Biochemist: The target is an arrestin-like N-terminal domain-containing protein from Rosistilla.

Its sequence is: MISIQLDREEGVYAPGDLLECNWRIGRIGLDEIQSVEASVLWYTEGKGDEDFSVHHFVRVSGEQLRKLGDSYQHSLVTALPMSPLTYDGQLLRIRWCVRLRIFLPNENDTVWQQPFFLGYADSDA

The starting minibinder is: DEDEELIEAFKRQLRREFMDDLNVEDIKVDEYDEEERKARFIIRWPNGDTRLFFTVDLDDFEEEE

The predicted pose of the binder on its target:
């Protein structure tokens, strides 16, 4: 079982805020995992080719995962940038997430994502 | 020519969308592949290091107003 949990339940952040993400891998085959990469990144949706950029990431080796065990709660902490913001346009949409990539033998891997919003809450109305 | 008109139409739509909703500094055409009829736009934010590439097939343009 894989869980990703943001420090804010609603997942809403402003530029410059600290984001803390905790993640845990339990009750799956920890012995087979080669490494885990947790990334804070944005990507595009809409017309045109996908673009993306990794803002911050951490990598945990399979050795470290097994040493810490399945009850250990891993973490990633980063200050969020000033741009780009989450955006919902007709041509192009910009999405932020924490992505957890689990590398398995024979170039197998699985991906889990936790979306979040980055922007200003100027629309109180 | 037809491709130049489409590139300008995409740029105009991008400017409309981003200039109202985001603090975008600049939008420029970075690359144009005449054979594939693809254009790449660079969208930049004030910090100088943040940039987004928007690469589109010119055949995909649909005017939205």
């Amino acid at each position: 079982m894989i869980s990703i949990q943001l420090d804010r339940e609603e997942g809403v952040y402003a530029p410059g805020d600290l984001l803390e993400c905790n993640w845990r891998i339990g009750r799956i085959g920890l012995d087979e995992i080669q490494s885990v990469e947790a990334s804070v990144l944005w990507y595009t949706e809409g017309k045109g080719d996908e673009d993306f950029s990794v803002h911050h990431f951490v990598r945990v080796s399979g050795e470290q995962l097994r040493k810490l065990g399945d009850s250990y709660q891993h973490s990633l902490v980063t200050a969020l940038p000033m741009s780009p913001l989450t955006y919902d346009g007709q041509l192009l949409r910009i999405r932020w997430c924490v992505r957890l990539r689990i590398f398995l033998p024979n170039e197998n891997d699985t991906v889990w994502q936790q979306p979040f919003f980055l922007g200003y809450a100027d629309s109180d109305a | 020519d037809e491709d130049e008109e489409l590139i300008e139409a995409f740029k105009r739509q991008l400017r409309r969308e981003f200039m109202d909703d985001l603090n975008v500094e600049d939008i420029k055409v970075d690359e144009y592949d005449e054979e594939e009829r693809k254009a790449r736009f660079i969208i930049r934010w004030p910090n100088g290091d943040t940039r987004l590439f928007f690469t589109v097939d010119l055949d995909d343009f649909e005017e939205e107003e």

Structural biologist: Every structure and binding outcome here is a computed prediction, with no assay behind it.

Biochemist: Does Q to W at position 13 of the binder compromise predicted recognition of the target?

Structural biologist: Yes, predicted recognition is severely compromised. In the starting design, our incumbent, Q13 sits in the first helix and rests against the target's L91. With tryptophan, the binder has no reliable placement on the target. The rigid indole may be too bulky here, but there are no dependable contacts to confirm that.

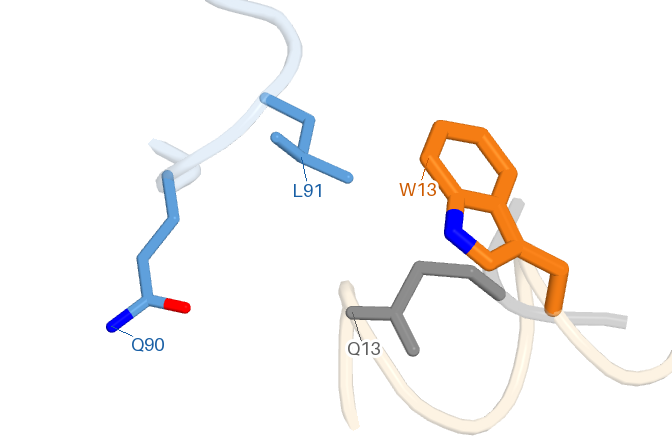
Q to W at binder position 13 beside the target's Q90 and L91, with the old side chain gray, the new one orange and target residues blue. These views use one predicted model apiece and draw its polar contacts as dashes; a bond that most other predictions lack is treated as absent in the text.

Biochemist: Is L to V at position 22 expected to be tolerated without loss of affinity?

Structural biologist: No, predicted affinity falls. The binder's L22, also in the first helix, lies against the target's L85 and Y87, whereas valine makes no consistent contact. It is still hydrophobic but a carbon shorter, so it probably cannot reach that surface.

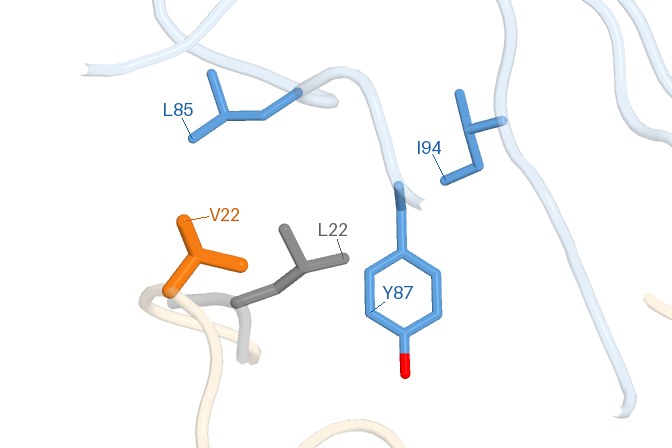
Q90-adjacent loop residues are not the focus here: L to V at binder position 22 is shown with the target's L85, Y87 and I94.

Biochemist: Would Q to M at position 13 strengthen the binder's modelled grip?

Structural biologist: No, the modelled grip weakens. Methionine might seem a natural partner for the target's L91, yet it only grazes the residue that glutamine rests against. The binder also loses L22's contact with the target's L85 and D60's backbone hydrogen bond to the target's K47. Taken with the tryptophan result, this suggests that extra hydrophobicity alone buys nothing here.

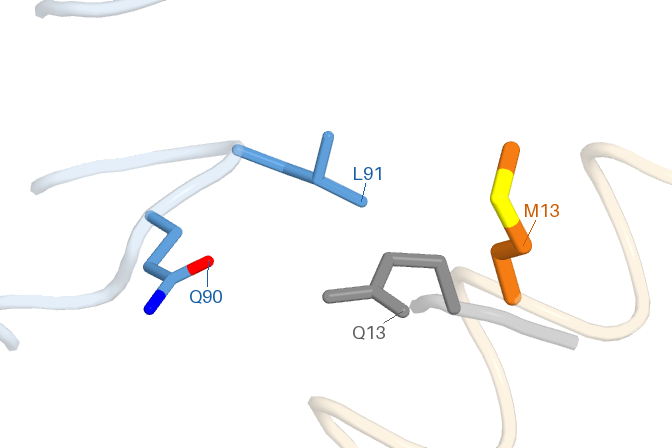
Q to M at binder position 13, with the target's Q90 and L91.

Biochemist: In predicted binding, is T to W at position 50 an improvement or a regression over the incumbent?

Structural biologist: A large predicted regression. T50, in a binder loop, hydrogen-bonds to the target's S83 and nestles against S83 and P84. The tryptophan design has no trustworthy bound arrangement. Replacing a small hydroxyl-bearing side chain with a large ring system plausibly costs both the hydrogen bond and the close fit.

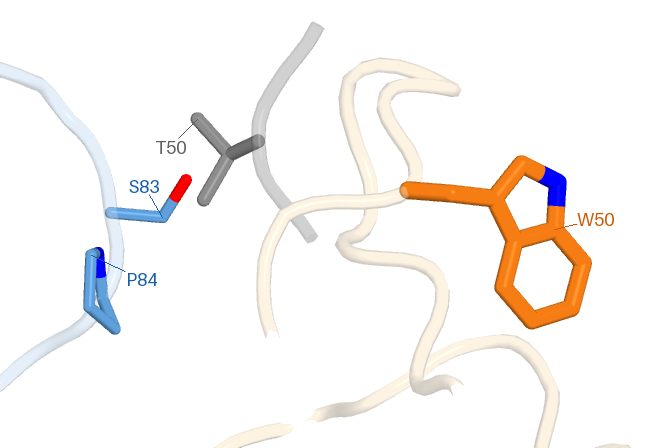
T to W at binder position 50, with the variant laid onto the earlier design's pose beside the target's S83 and P84.

Biochemist: Is F to W at position 18 predicted to improve on the incumbent?

Structural biologist: No, it is predicted to be a big step backward. From the first helix, the binder's F18 presses against the target's Y87 and L92. With tryptophan, the complex cannot be modelled with confidence. The side chain remains aromatic, so I suspect the larger ring is more than the space allows.

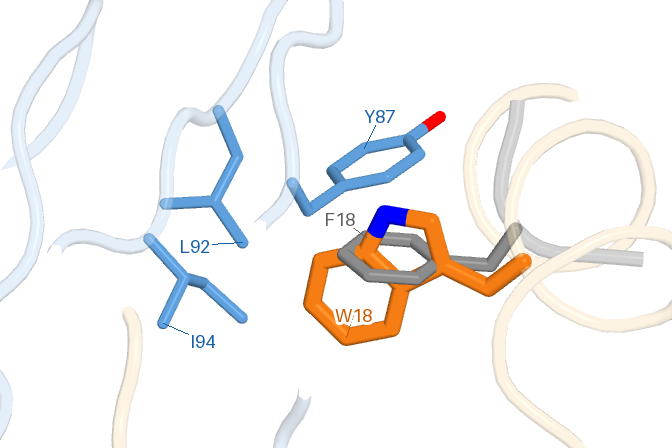
F to W at binder position 18, with the target's Y87, L92 and I94.

Biochemist: If L to F at position 52 were adopted, would the predictions make it worth keeping?

Structural biologist: No, predicted binding declines sharply. L52, on the binder's third strand, fits against a largely hydrophobic patch formed by the target's W42, T44, L92 and I94. Phenylalanine leaves the binding mode uncertain. A site that surrounds leucine so well may have no room for a broad, flat ring.

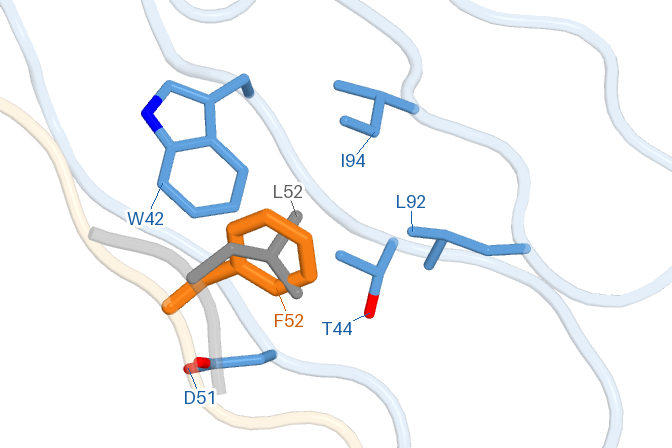
L to F at binder position 52, with the target's W42, T44, D51, L92 and I94.

Biochemist: Does T to G at position 55 compromise modelled recognition?

Structural biologist: Yes, modelled recognition suffers. The binder's T55, on the third strand, forms a backbone-to-backbone hydrogen bond with the target's D49 and also leans against it. Glycine keeps the bond but loses the packing, and its flexibility may loosen the strand. Nearby, the binder's F61 gains contact with the target's K47, while D60 loses its backbone hydrogen bond to that lysine.

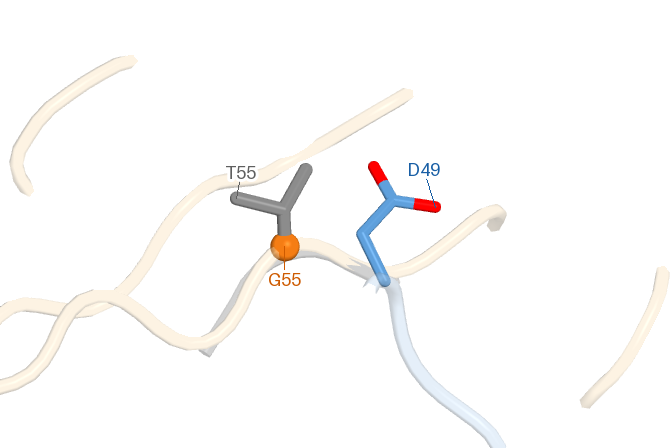
T to G at binder position 55, with the target's D49.

Biochemist: Is F to I at position 18 tolerated without loss of predicted affinity?

Structural biologist: Yes, and predicted affinity even improves, making this design the incumbent. Isoleucine touches the target's Y87 and L92 just as phenylalanine does, so the differences lie elsewhere. The binder's E17 gains a hydrogen bond to the backbone of the target's L92, K38 forms a salt bridge with the target's D49, and F54 meets the target's G48. In exchange, the binder's F10, L22 and W45 lose contact with the target's L91, L85 and I94, respectively. My inference is that isoleucine's compact shape lets the binder settle into a better position.

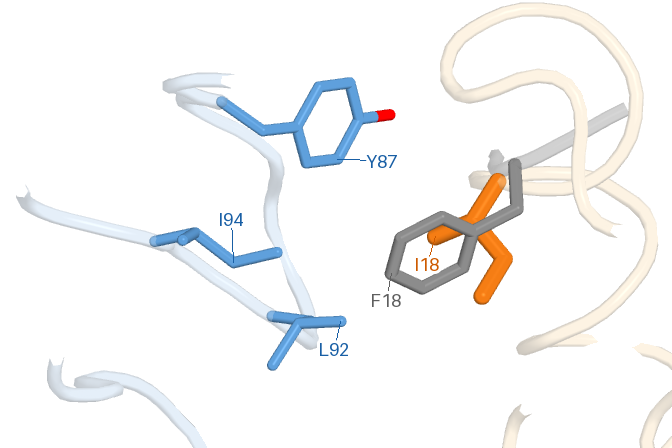
F to I at binder position 18, with the target's Y87, L92 and I94.

Biochemist: With I18 carried forward, would L to A at position 22 strengthen the predicted grip?

Structural biologist: No, the predicted grip is much weaker. In the incumbent, L22 still lies against the target's Y87, but alanine only brushes Y87 and L85. The binder's E17 and I18 lose their contacts with the target's L92, and D21 loses its hydrogen bond to Y87. Although the binder's F10 and W45 recover their earlier contacts, that does not compensate. As with valine, a shorter side chain seems to leave this part of the helix poorly supported.

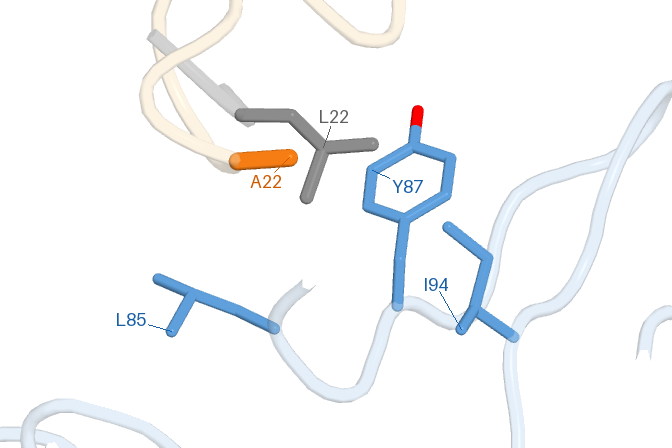
L to A at binder position 22, with the target's L85, Y87 and I94.

Biochemist: Is E to D at position 17 an improvement or a regression in computed binding?

Structural biologist: A regression, as computed. The binder's E17 reaches from the first helix along the target's Y87, G89, Q90 and L91, hydrogen-bonding to the backbone of Q90, L91 and L92. Aspartate keeps the bond to L91 and a backbone hydrogen bond involving Y87, but loses the rest, and the binder's I18 slips off L92. The charge is unchanged, so the missing methylene probably leaves the carboxylate too short to engage the whole loop.

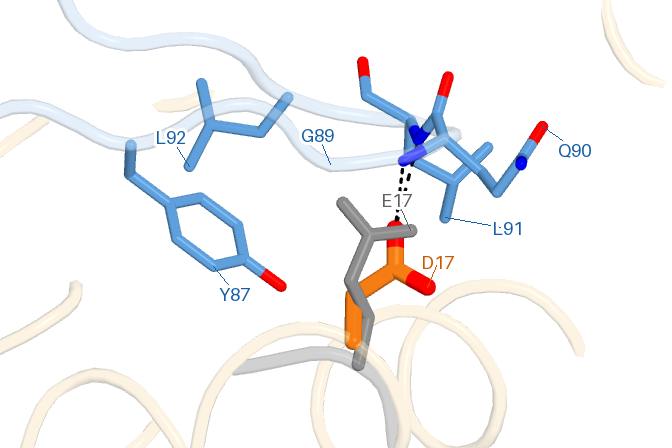
E to D at binder position 17, with the target's Y87, G89, Q90, L91 and L92.

Biochemist: Is G to D at position 48 of the binder predicted to beat the incumbent?

Structural biologist: Yes, it is a predicted improvement and becomes the incumbent. The glycine sits in a binder loop and makes no lasting contact with the target. Aspartate hydrogen-bonds to the target's S83, and the binder's F10 regains contact with the target's L91. A short polar side chain apparently puts an idle position to use beside the serine.

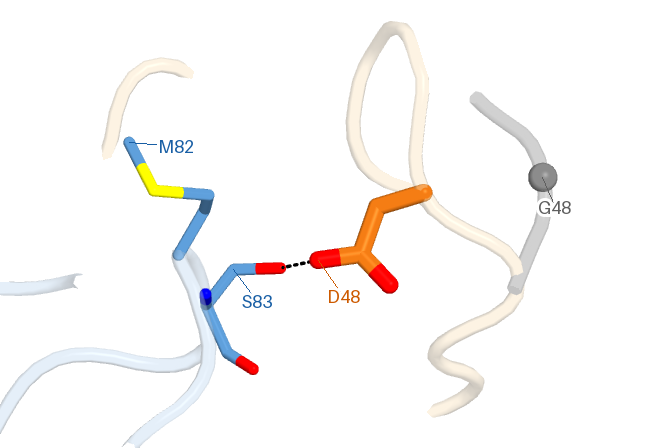
G to D at binder position 48, with the old binder laid onto the new pose beside the target's M82 and S83.

Biochemist: On top of I18 and D48, would K to R at position 38 be worth keeping for predicted binding?

Structural biologist: Yes, predicted binding improves, and this design takes over as incumbent. Position 38 lies on the binder's second strand, and both lysine and arginine form a salt bridge with the target's D49. Arginine's guanidinium may meet the carboxylate with better geometry. The contacts alone do not explain the gain, though, since the binder's F10 leaves the target's L91 and F54 leaves the target's L92.

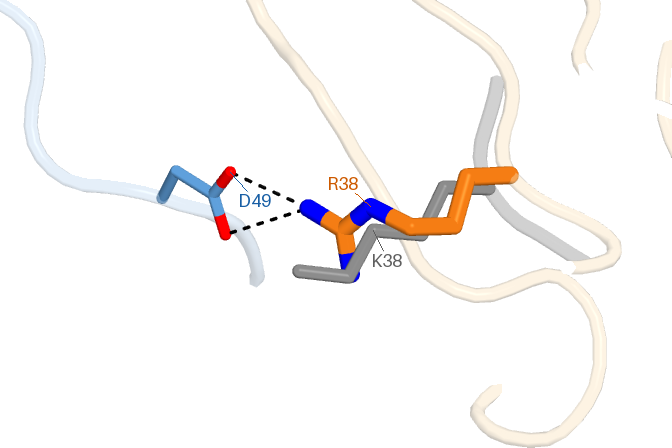
K to R at binder position 38, with the target's D49.

Biochemist: With R38 now included, does F to R at position 53 compromise predicted recognition?

Structural biologist: Yes, recognition is predicted to be poorer. The binder's F53, on the third strand, has a backbone hydrogen bond to the target's D51 and lies against it. Arginine keeps both and adds a salt bridge to D51. The binder also gains contact between Q13 and the target's L91, and a hydrogen bond from T50 to the target's S83. These gains do not account for the outcome. Perhaps the phenyl ring helps stabilize the binder's own sheet.

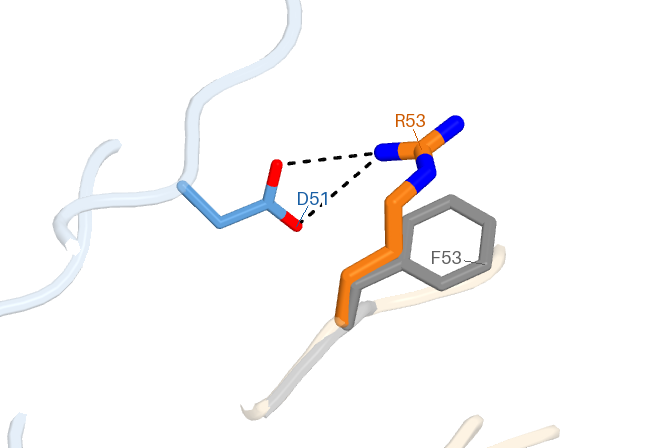
F to R at binder position 53, with the target's D51.

Biochemist: Is T to D at position 55 tolerated without loss of modelled affinity?

Structural biologist: No, modelled affinity drops. Aspartate preserves threonine's backbone hydrogen bond and packing with the target's D49, but brings a negative charge close to that carboxylate. The binder's F10 also loses contact with the target's K47, while Q13 gains the target's L91. Repulsion is a likely cost, and aspartate, like glycine, favors strands less than threonine does.

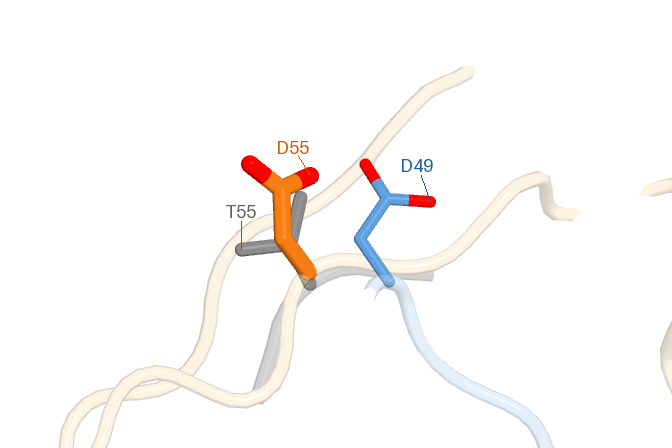
T to D at binder position 55, with the target's D49.

Biochemist: Would E to M at position 17 be expected to strengthen the grip?

Structural biologist: No, the expected grip is far weaker. Methionine still lies along the target's G89, Q90 and L91 and retains the backbone hydrogen bond involving Y87. However, it loses glutamate's hydrogen bonds to the backbone of Q90, L91 and L92, and the binder's D21 loses its bond to Y87. Hydrophobic contacts shift as well, with the binder's F10 and Q13 meeting L91 as L14 leaves it. Aspartate has the charge without the reach, and methionine the reach without the charge, so this loop appears to need a carboxylate on a long enough arm.

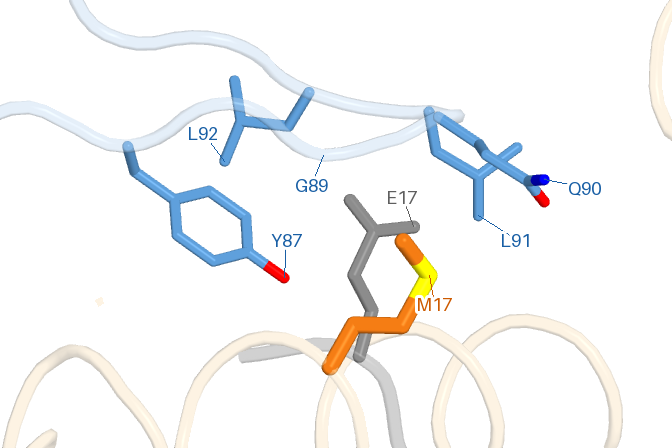
E to M at binder position 17, with the target's Y87, G89, Q90, L91 and L92.

Biochemist: For predicted binding, is I to L at position 18 an improvement or a regression?

Structural biologist: A predicted regression. Both isomers touch the target's Y87 and L92. With leucine, however, the binder's E17 loses its hydrogen bond to the L92 backbone and D21 loses its bond to Y87, even as F10 and Q13 pick up the target's L91. Since isoleucine also outperforms the aromatic residues, I infer that its particular shape, branched near the backbone, helps align its polar neighbors.

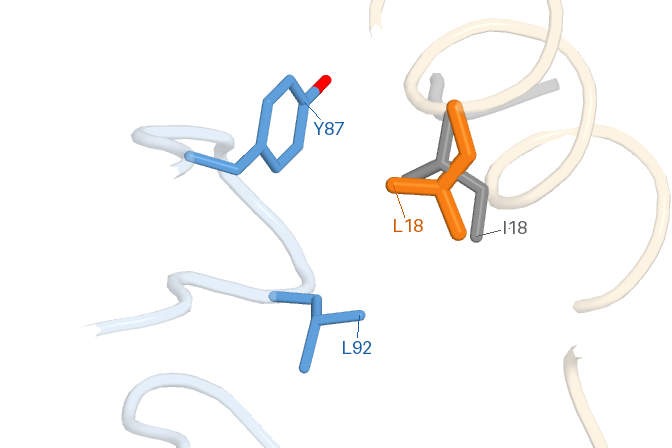
I to L at binder position 18, with the target's Y87 and L92.

Biochemist: Is E to Q at position 62 predicted to improve on the incumbent?

Structural biologist: No, the predictions are roughly equal, and the incumbent stays. E62, in a loop near the binder's C-terminus, forms a salt bridge with the target's K47, whereas glutamine hardly contacts it. That bridge seems to contribute little, perhaps because it is exposed to water.

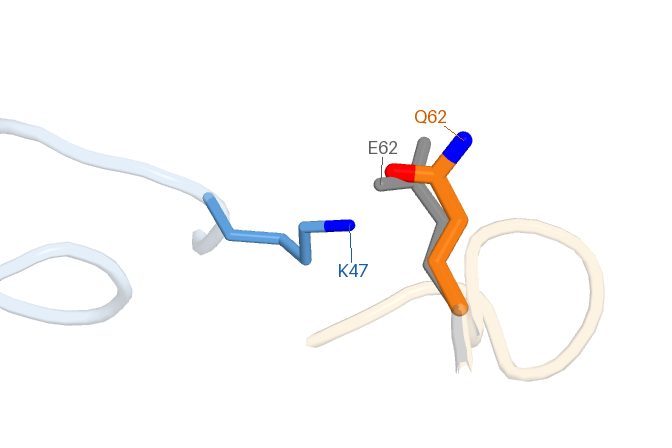
E to Q at binder position 62, with the target's K47.

Biochemist: Which design comes out best overall?

Structural biologist: The one combining F to I at position 18, G to D at position 48 and K to R at position 38. It is predicted to bind far better than the start, with a confidently modelled interface.

Its sequence is: DEDEELIEAFKRQLRREIMDDLNVEDIKVDEYDEEERRARFIIRWPNDDTRLFFTVDLDDFEEEE

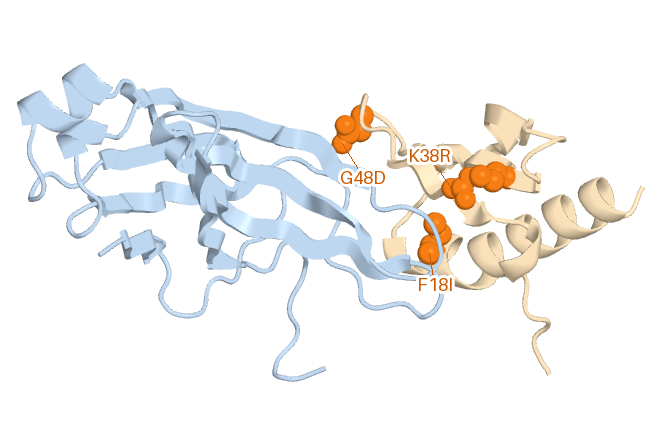
The whole final complex, with the target pale blue, the binder pale orange and the side chains that differ from the start as orange spheres.

Biochemist: What does this target want from a binder?

Structural biologist: Along the target's loop from Y87 to L91 and the adjoining L92, the predictions favor a helix with glutamate at position 17 to hydrogen-bond to the backbone, isoleucine at 18 and leucine at 22 against Y87. The binder's L14 and D21 also make contact there, though neither is varied. On the binder's third strand, they favor leucine at 52 for the patch around the target's W42 and I94, phenylalanine at 53, and threonine at 55 beside the target's D49, which also pairs with arginine at binder position 38. Near the target's S83, they favor small polar side chains, aspartate at 48 and threonine at 50.

The predictions argue against larger aromatic residues at binder positions 13, 18, 50 and 52, methionine at 13 or 17, shorter side chains at 17 or 22, and glycine or a negative charge at 55. Salt bridges need judging individually, since adding one at 53 accompanies poorer predicted binding and removing the one at 62 changes little.